# Mutating an antibody against a DUF503 protein

The target is a DUF503 domain-containing protein from Bacillota: MKHRLGLLSLELHFPLAHSLKDKRAIVKSLIAKIRGRFNVSVAEVGHQEVWQRARIVIAVVSGNALEVEKTFAAITNFVESALAEGTILDATEELF

The starting antibody Fv, numbered sequentially along each chain: VH: QVQLQESGAEVMKPGASVKISCKATGYTFTDYMMEWMKQRPGGGLEYIGEIDPGNGVTYYNEKFKGKATFTADTSSNTAYMQLSSLTSEDSAVYYCARYDNQETYWGQGTTLTVSS VL: DIELTQSPATLSVTPGDSVSLSCRASQSVYSNLHWYQQKSHEPPRLLIKYANTLASGIPSRFSGSGSGTDFTLSINSVETEDFGMYFCGQSSDLPFTFGGGTKLEIK

The predicted pose of the binder on its target:
Amino acid sequence: MKHRLGLLSLELHFPLAHSLKDKRAIVKSLIAKIRGRFNVSVAEVGHQEVWQRARIVIAVVSGNALEVEKTFAAITNFVESALAEGTILDATEELF
Amino acid sequence: QVQLQESGAEVMKPGASVKISCKATGYTFTDYMMEWMKQRPGGGLEYIGEIDPGNGVTYYNEKFKGKATFTADTSSNTAYMQLSSLTSEDSAVYYCARYDNQETYWGQGTTLTVSS
Amino acid sequence: DIELTQSPATLSVTPGDSVSLSCRASQSVYSNLHWYQQKSHEPPRLLIKYANTLASGIPSRFSGSGSGTDFTLSINSVETEDFGMYFCGQSSDLPFTFGGGTKLEIK
Repeated sequence: MKHRLGLLSLELHFPLAHSLKDKRAIVKSLIAKIRGRFNVSVAEVGHQEVWQRARIVIAVVSGNALEVEKTFAAITNFVESALAEGTILDATEELF
Repeated sequence: QVQLQESGAEVMKPGASVKISCKATGYTFTDYMMEWMKQRPGGGLEYIGEIDPGNGVTYYNEKFKGKATFTADTSSNTAYMQLSSLTSEDSAVYYCARYDNQETYWGQGTTLTVSS
Repeated sequence: DIELTQSPATLSVTPGDSVSLSCRASQSVYSNLHWYQQKSHEPPRLLIKYANTLASGIPSRFSGSGSGTDFTLSINSVETEDFGMYFCGQSSDLPFTFGGGTKLEIK
């Protein structure tokens, strides 16, 4: 069996968000950009009611574990660039 | 219906600058990167770079640093590429494009002719 | 930069023939390899995404295979509308790069 499921969990912080509407727009745009750039599944999974926090999970299936690792590194770098006024507080990768 | 409408063909002299526009309709402009490509006659495609219209962050292929400059105007949903210090090697068709994992959308292309 | 080498440069075929086009990458792009069709005076059209997934609206006579460095686009029973240029492109590493193309022409 050569199939791998990878999960990348990102904890995000938006110190300059001025409303829940502002934060939700930022997260929605970020998710759209990740889906557009990478062949992955993405969902917001935590902090939905908090102005300055979000947790998103990214899933990828591949027959190559190195592809999973490279994809997650590329996503993390992409998110850092896309979050001009936000930060990644934590990034956790799991491979199954 | 996603559409990318580029500005019209340009004929320019060496040393000039030109600004090519790409107006986006049918999607949320700030949700996707805008990509730019060059295609010389009879040649393959070259990736110039991209812009995030939501925050203005750019990436340039090293070959085009100093040649191409990207901007975006969110009030008009229009991305721009300026090409400076034109030479005959800049004569090409230029495309804007929006990628996603379902479909890729291309502008119709802008033909640039640089002649002495 | 990742170089993509397409071969052959030109294929001359009769409608009804089946053909294969090759794209080779200078280093692994895993499955981040896409195929495009381009007709004269038109922008490219996505055919195959991520090595082997048919793009929306593309006929099933098109298929893609390969991973890593060696990729193939296959056209089963070429139709008259299939003539034109075919490019591979990779999205594994920036800058994104494209092959030089294969021209599919009528014999």

Every structure and binding effect here is a computed estimate, and none has been measured.

## Heavy Gly54Glu, light Asn32Lys

Heavy Gly54 has no steady target contact, and light Asn32 grazes target Glu67. What happens with glutamate in place of Gly54 and lysine in place of Asn32?

Computed binding drops sharply from the starting design. The mutant has no reliable pose, so contacts cannot explain why.

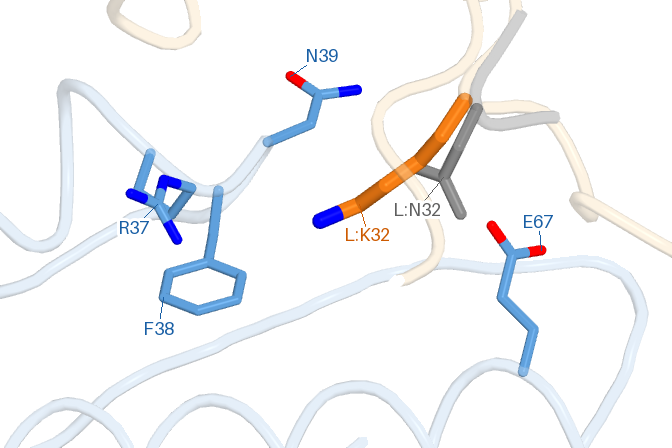
Light Asn32Lys laid onto the earlier pose near target Asn39 and Glu67, with the old side chain gray, the new orange and target residues blue. The close-ups each come from a single predicted structure, whose polar contacts are dashed; the text follows the consensus of the predictions, so the two can differ.

## Heavy Asp31Val, light Tyr50Met

Heavy Asp31 hydrogen-bonds to target Ser29 and rests against Ala32, while light Tyr50 meets target Asn39. How do valine in place of Asp31 and methionine in place of Tyr50 fare?

They are predicted to diminish binding greatly, leaving the pose uncertain. Losing either the polar group or the aromatic ring could be responsible.

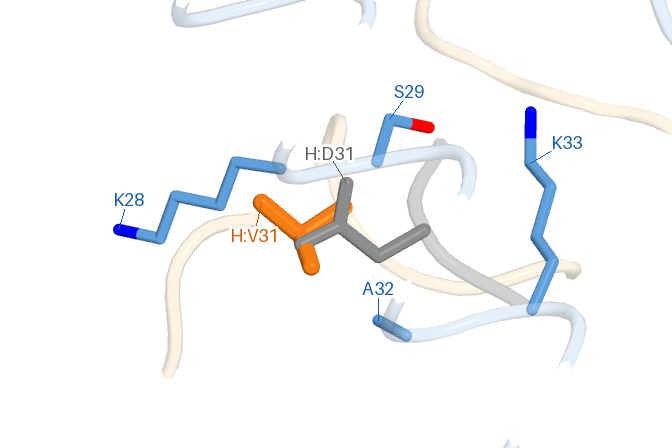
Heavy Asp31Val near target Ser29 and Ala32.

## Light Ser31Pro, Ser92Asp

Light Ser31 brushes target Glu67, and light Ser92 hydrogen-bonds to target Lys70. What about proline in place of Ser31 and aspartate in place of Ser92?

Computed binding falls steeply, and no dependable pose emerges. Proline may distort CDR-L1, though this pair cannot establish that.

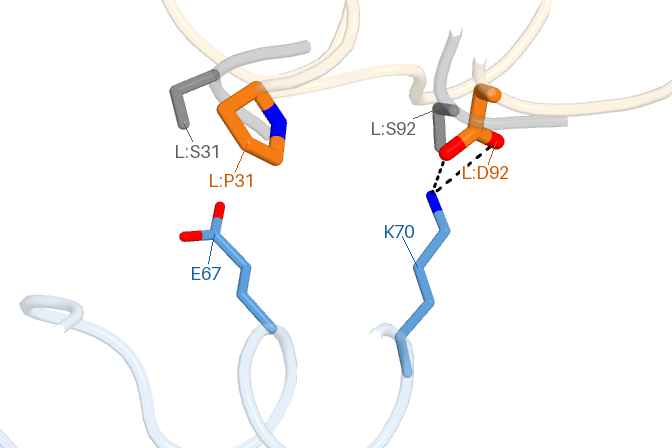
Light Ser31Pro and Ser92Asp with target Glu67 and Lys70.

## Heavy Asp31Glu, Asp100Arg

Heavy Asp31 contacts target Ser29 and Ala32, and heavy Asp100 just reaches target Gly36. What follows from glutamate in place of Asp31 and arginine in place of Asp100?

Predicted binding is far weaker, with the pose unresolved. Arginine may be unwelcome near the target's basic helix, but the lengthened acid could also matter.

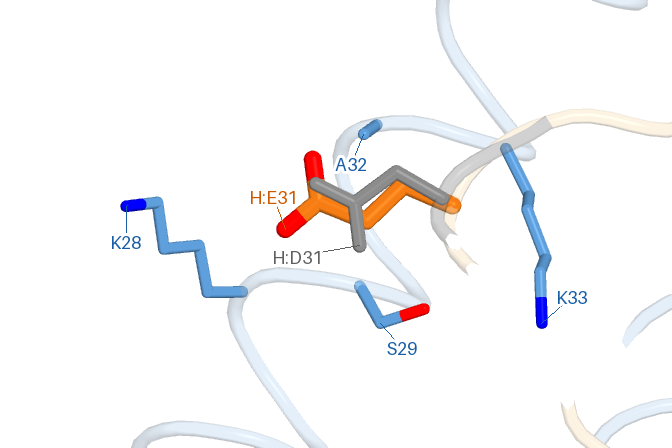
Heavy Asp31Glu laid onto the earlier pose near target Ser29 and Ala32.

## Heavy Thr30Ser, Asp31Asn

Heavy Thr30 makes backbone hydrogen bonds with target Ser29 and Lys33, beside heavy Asp31 on Ser29 and Ala32. What do serine in place of Thr30 and asparagine in place of Asp31 do?

Computed binding hardly moves, and the start remains the running best. Ser30 keeps only the Lys33 bond, and light Tyr30 loses target Leu66. Asn31 preserves the aspartate's contacts, suggesting that its charge is dispensable.

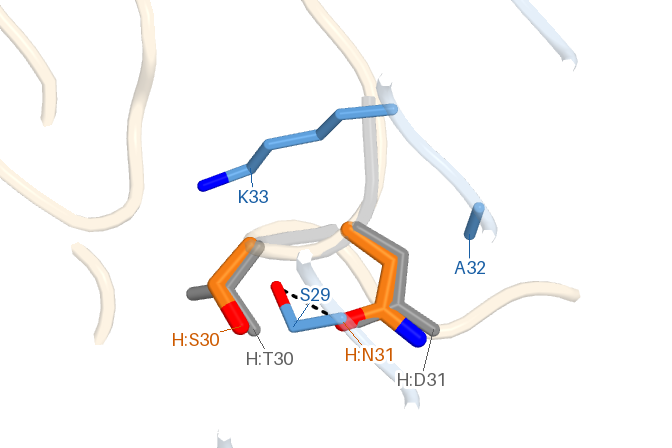
Heavy Thr30Ser and Asp31Asn with target Ser29, Ala32 and Lys33.

## Heavy Asn55Ile, Asp100Tyr, light Tyr50Thr

Heavy Asn55 hydrogen-bonds to target Ala82's backbone and touches Ala84. Heavy Asp100 skims target Gly36, and light Tyr50 lies against Asn39. What comes of isoleucine in place of Asn55, tyrosine in place of Asp100 and threonine in place of Tyr50?

Computed binding goes far down, with no trustworthy pose. Isoleucine's side chain cannot hydrogen-bond, which is one possible cause among several.

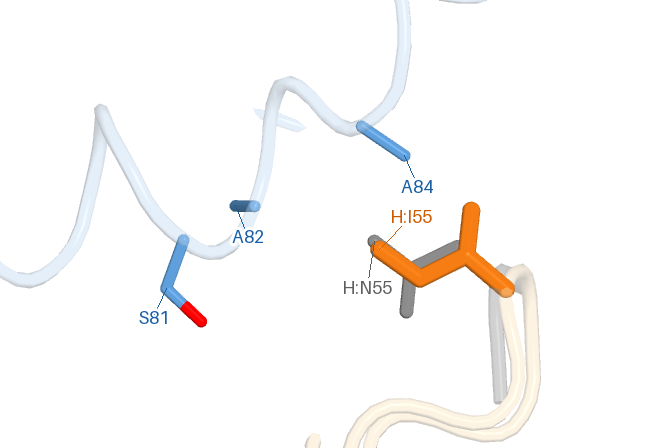
Heavy Asn55Ile laid onto the earlier pose near target Ser81, Ala82 and Ala84.

## Heavy Tyr99Leu, light Tyr30Ser

Heavy Tyr99 grazes target Gly36, whereas light Tyr30 spreads across target Asn64, Leu66, Glu67 and Lys70. How does the antibody respond to leucine in place of Tyr99 and serine in place of Tyr30?

Predicted binding stays about level, and neither mutation is kept. Leu99 still grazes Gly36, while Ser30 retains only Glu67. Apparently neither ring is essential.

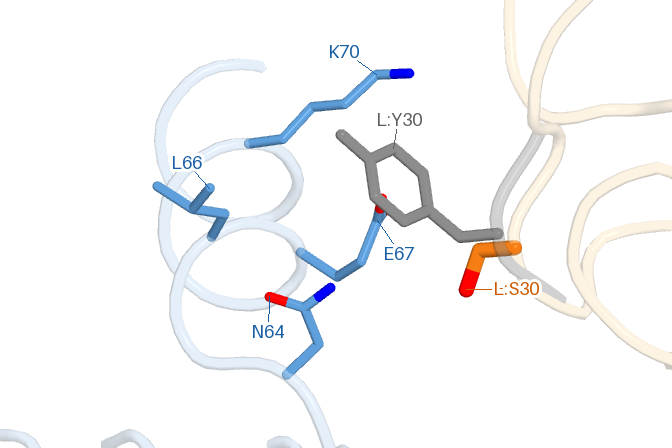
Light Tyr30Ser with target Asn64, Leu66, Glu67 and Lys70.

## Heavy Met33Leu, Val57Leu, Asp100Asn

Heavy Met33 presses against target Phe78, while heavy Val57 and Asp100 lightly touch target Ser81 and Gly36, respectively. What about leucine in place of both Met33 and Val57, with asparagine in place of Asp100?

The trio is predicted to diminish binding severely, and its placement is uncertain. Every mutant replacing Asp100 has fared this way, hinting that the acid matters, although other mutations always accompany its loss.

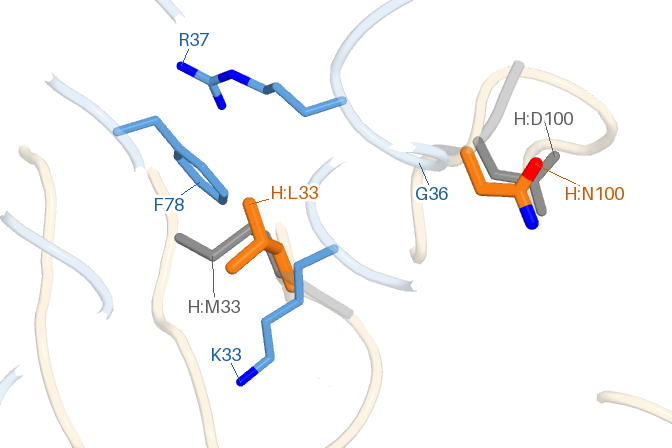
Heavy Met33Leu and Asp100Asn near target Gly36, Arg37 and Phe78.

## Heavy Asp31Tyr, Asn101Val

Heavy Asp31 hydrogen-bonds to target Ser29, and heavy Asn101 to target Arg35's backbone. What happens with tyrosine in place of Asp31 and valine in place of Asn101?

The pair is predicted to boost binding and becomes the running best. Tyr31 lies along target Lys28, Ser29 and Ala32. Val101 meets target Phe38 and forms a backbone-to-backbone hydrogen bond with Gly36. Broader packing plausibly outweighs the lost side-chain bonds, though the credit cannot be divided.

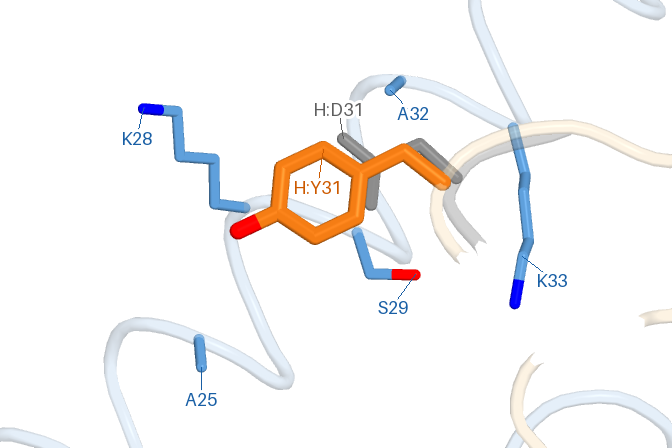
Heavy Asp31Tyr with target Lys28, Ser29 and Ala32.

## Heavy Tyr32Asp, light Ser92Asp, Asp93Tyr

Heavy Tyr32 brushes target Ala32 and Lys33. Light Ser92 hydrogen-bonds to target Lys70, and light Asp93 forms a salt bridge with it. What results from aspartate in place of both Tyr32 and Ser92, with tyrosine in place of Asp93?

Computed binding sinks well below the running best, without a credible pose. Removing the acid at light 93 may contribute, as may losing the heavy-chain ring.

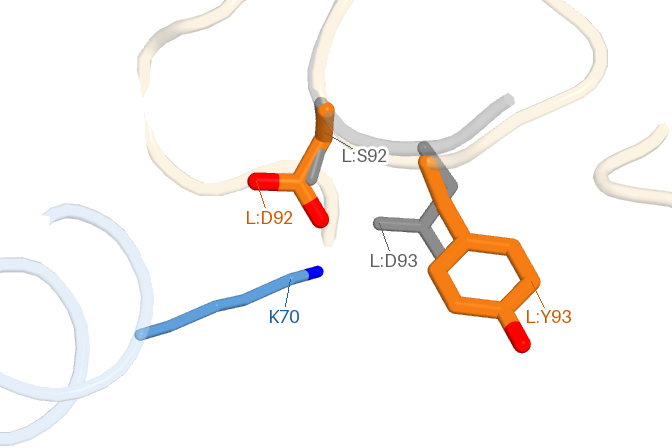
Light Ser92Asp and Asp93Tyr laid onto the earlier pose beside target Lys70.

## Heavy Gly54Glu, Tyr99Arg

Heavy Gly54 lacks a steady partner, and heavy Tyr99 skims target Gly36 and Arg37. How do glutamate in place of Gly54 and arginine in place of Tyr99 fare?

Computed binding goes up, and both join the running best. Glu54 hydrogen-bonds to target Ser29 and forms a salt bridge with Lys33, while Arg99 only grazes Gly36. The contacts point toward glutamate, but it is not tested alone. It also appears in the first mutant, so its value probably depends on the surrounding sequence.

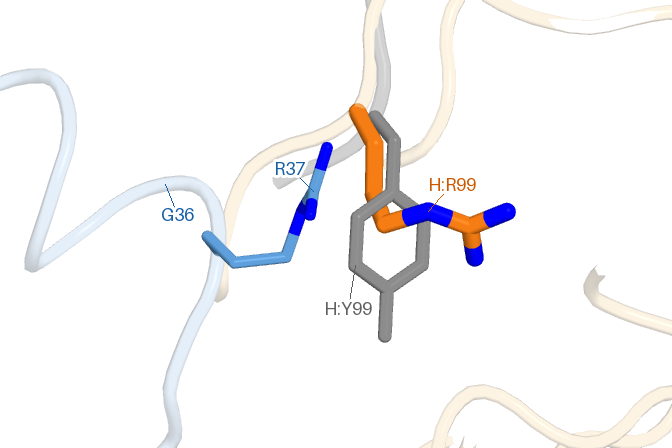
Heavy Tyr99Arg with target Gly36 and Arg37.

## Heavy Asp52Asn, light Leu94Ile

Heavy Asp52 forms a salt bridge with target Lys33, and light Leu94 brushes target Arg37. What changes with asparagine in place of Asp52 and isoleucine in place of Leu94?

Predicted binding is much the same, so the running best stands. Asn52 only skims target Lys33 and Ala82, and Ile94 still brushes Arg37. Perhaps heavy Glu54 already satisfies the lysine's charge.

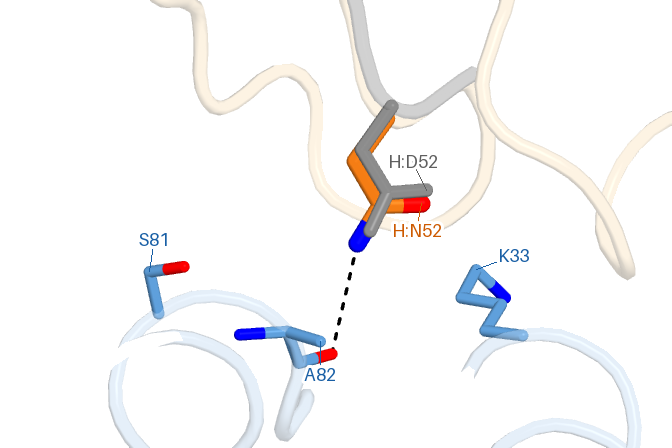
Heavy Asp52Asn with target Lys33, Ser81 and Ala82.

## Light Asn32Lys, Ser92Asp, Asp93Glu

Light Asn32 grazes target Glu67, while light Ser92 and Asp93 engage target Lys70. What about lysine in place of Asn32, aspartate in place of Ser92 and glutamate in place of Asp93?

Together they are predicted to boost binding, making a new running best. Lys32 forms a salt bridge with Glu67 and hydrogen-bonds to target Thr71, and both acids pair with Lys70. Heavy Asp52, Asp100 and Val101 gain packing, though heavy Thr30 loses its bond to target Lys33.

Lys32 and Asp92 each appear in earlier mutants with poor predictions. Their charges may work best as a set, matching the target's neighboring acid and base.

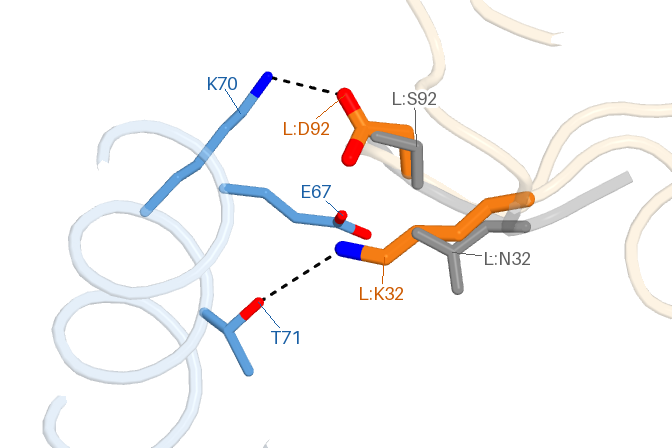
Light Asn32Lys and Ser92Asp with target Glu67, Lys70 and Thr71.

## Heavy Val101Leu, light Phe96Gln

Heavy Val101 sits against target Phe38 and Asn39, and light Phe96 against target Arg37. What do leucine in place of Val101 and glutamine in place of Phe96 bring?

Computed binding goes down sharply. Leu101 additionally reaches target Arg35, but Gln96 has no steady contact. Heavy Arg99 now lies near the like-charged Arg37, light Lys32 loses its salt bridge, and heavy Asn55 and Asp100 lose packing. The missing ring or the bulkier leucine may shift the interface.

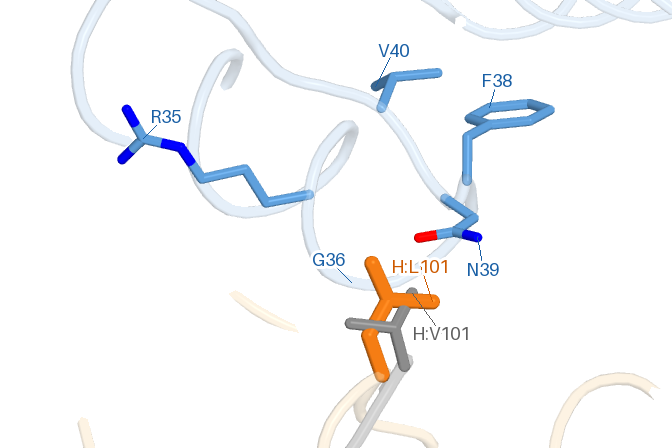
Heavy Val101Leu with target Arg35, Phe38 and Asn39.

## Heavy Glu54Asp, light Asp92Gln

Heavy Glu54 engages target Ser29 and Lys33, and light Asp92 pairs with target Lys70. What happens with aspartate in place of Glu54 and glutamine in place of Asp92?

These are predicted to diminish binding markedly. Asp54 keeps both partners, but Gln92 merely brushes Lys70, and light Glu93 loses its salt bridge too, even as light Tyr30 gains contact there. Heavy Asn55 lets go of target Ser81 and Ala84. Lost charge pairing at Lys70 seems likeliest, though the shorter heavy-chain acid may contribute.

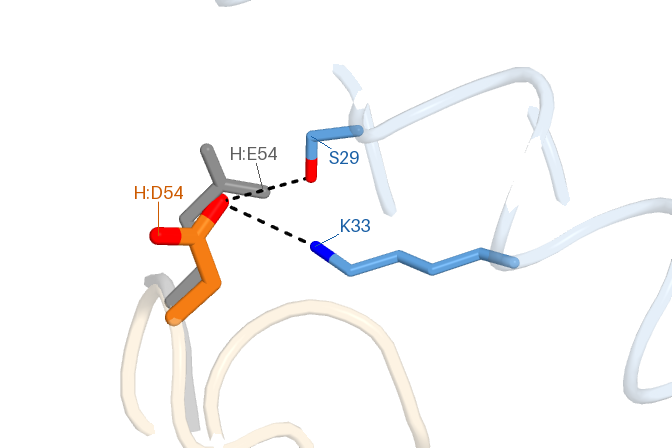
Heavy Glu54Asp with target Ser29 and Lys33.

## The overall best and what the target favors

The best design carries heavy Tyr31, Glu54, Arg99 and Val101 with light Lys32, Asp92 and Glu93. It has a confidently modelled interface and far stronger predicted binding than the start.

Its sequence is: VH: QVQLQESGAEVMKPGASVKISCKATGYTFTYYMMEWMKQRPGGGLEYIGEIDPENGVTYYNEKFKGKATFTADTSSNTAYMQLSSLTSEDSAVYYCARRDVQETYWGQGTTLTVSS VL: DIELTQSPATLSVTPGDSVSLSCRASQSVYSKLHWYQQKSHEPPRLLIKYANTLASGIPSRFSGSGSGTDFTLSINSVETEDFGMYFCGQSDELPFTFGGGTKLEIK

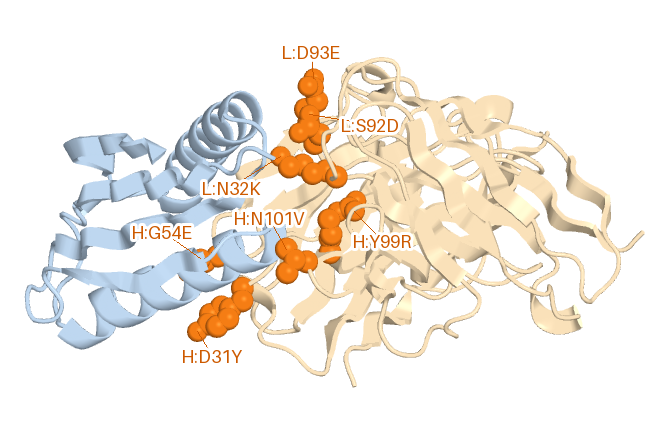
The final complex, with the target pale blue, the antibody pale orange and side chains differing from the start as orange spheres.

The predictions favor matching the charges on the target's helices. Target Lys33 takes acids at heavy 52 and 54, though the former seems dispensable, and Arg37 takes heavy Glu50. Target Glu67 and Lys70 favor lysine at light 32 together with acids at light 92 and 93.

For packing, they favor tyrosine at heavy 31 along target Lys28, Ser29 and Ala32, and a compact hydrophobic residue at heavy 101 against the Phe38–Asn39 loop. Heavy Met33 covers target Phe78, light Phe96 meets Arg37, light Tyr50 meets Asn39, and heavy Asn55 supplies an amide to the backbone of Ser81 and Ala82.

The predictions discourage replacing those last residues or heavy Asp100, and removing acids beside target Lys70. Every mutant carries several mutations, so these preferences are best read as applying to combinations.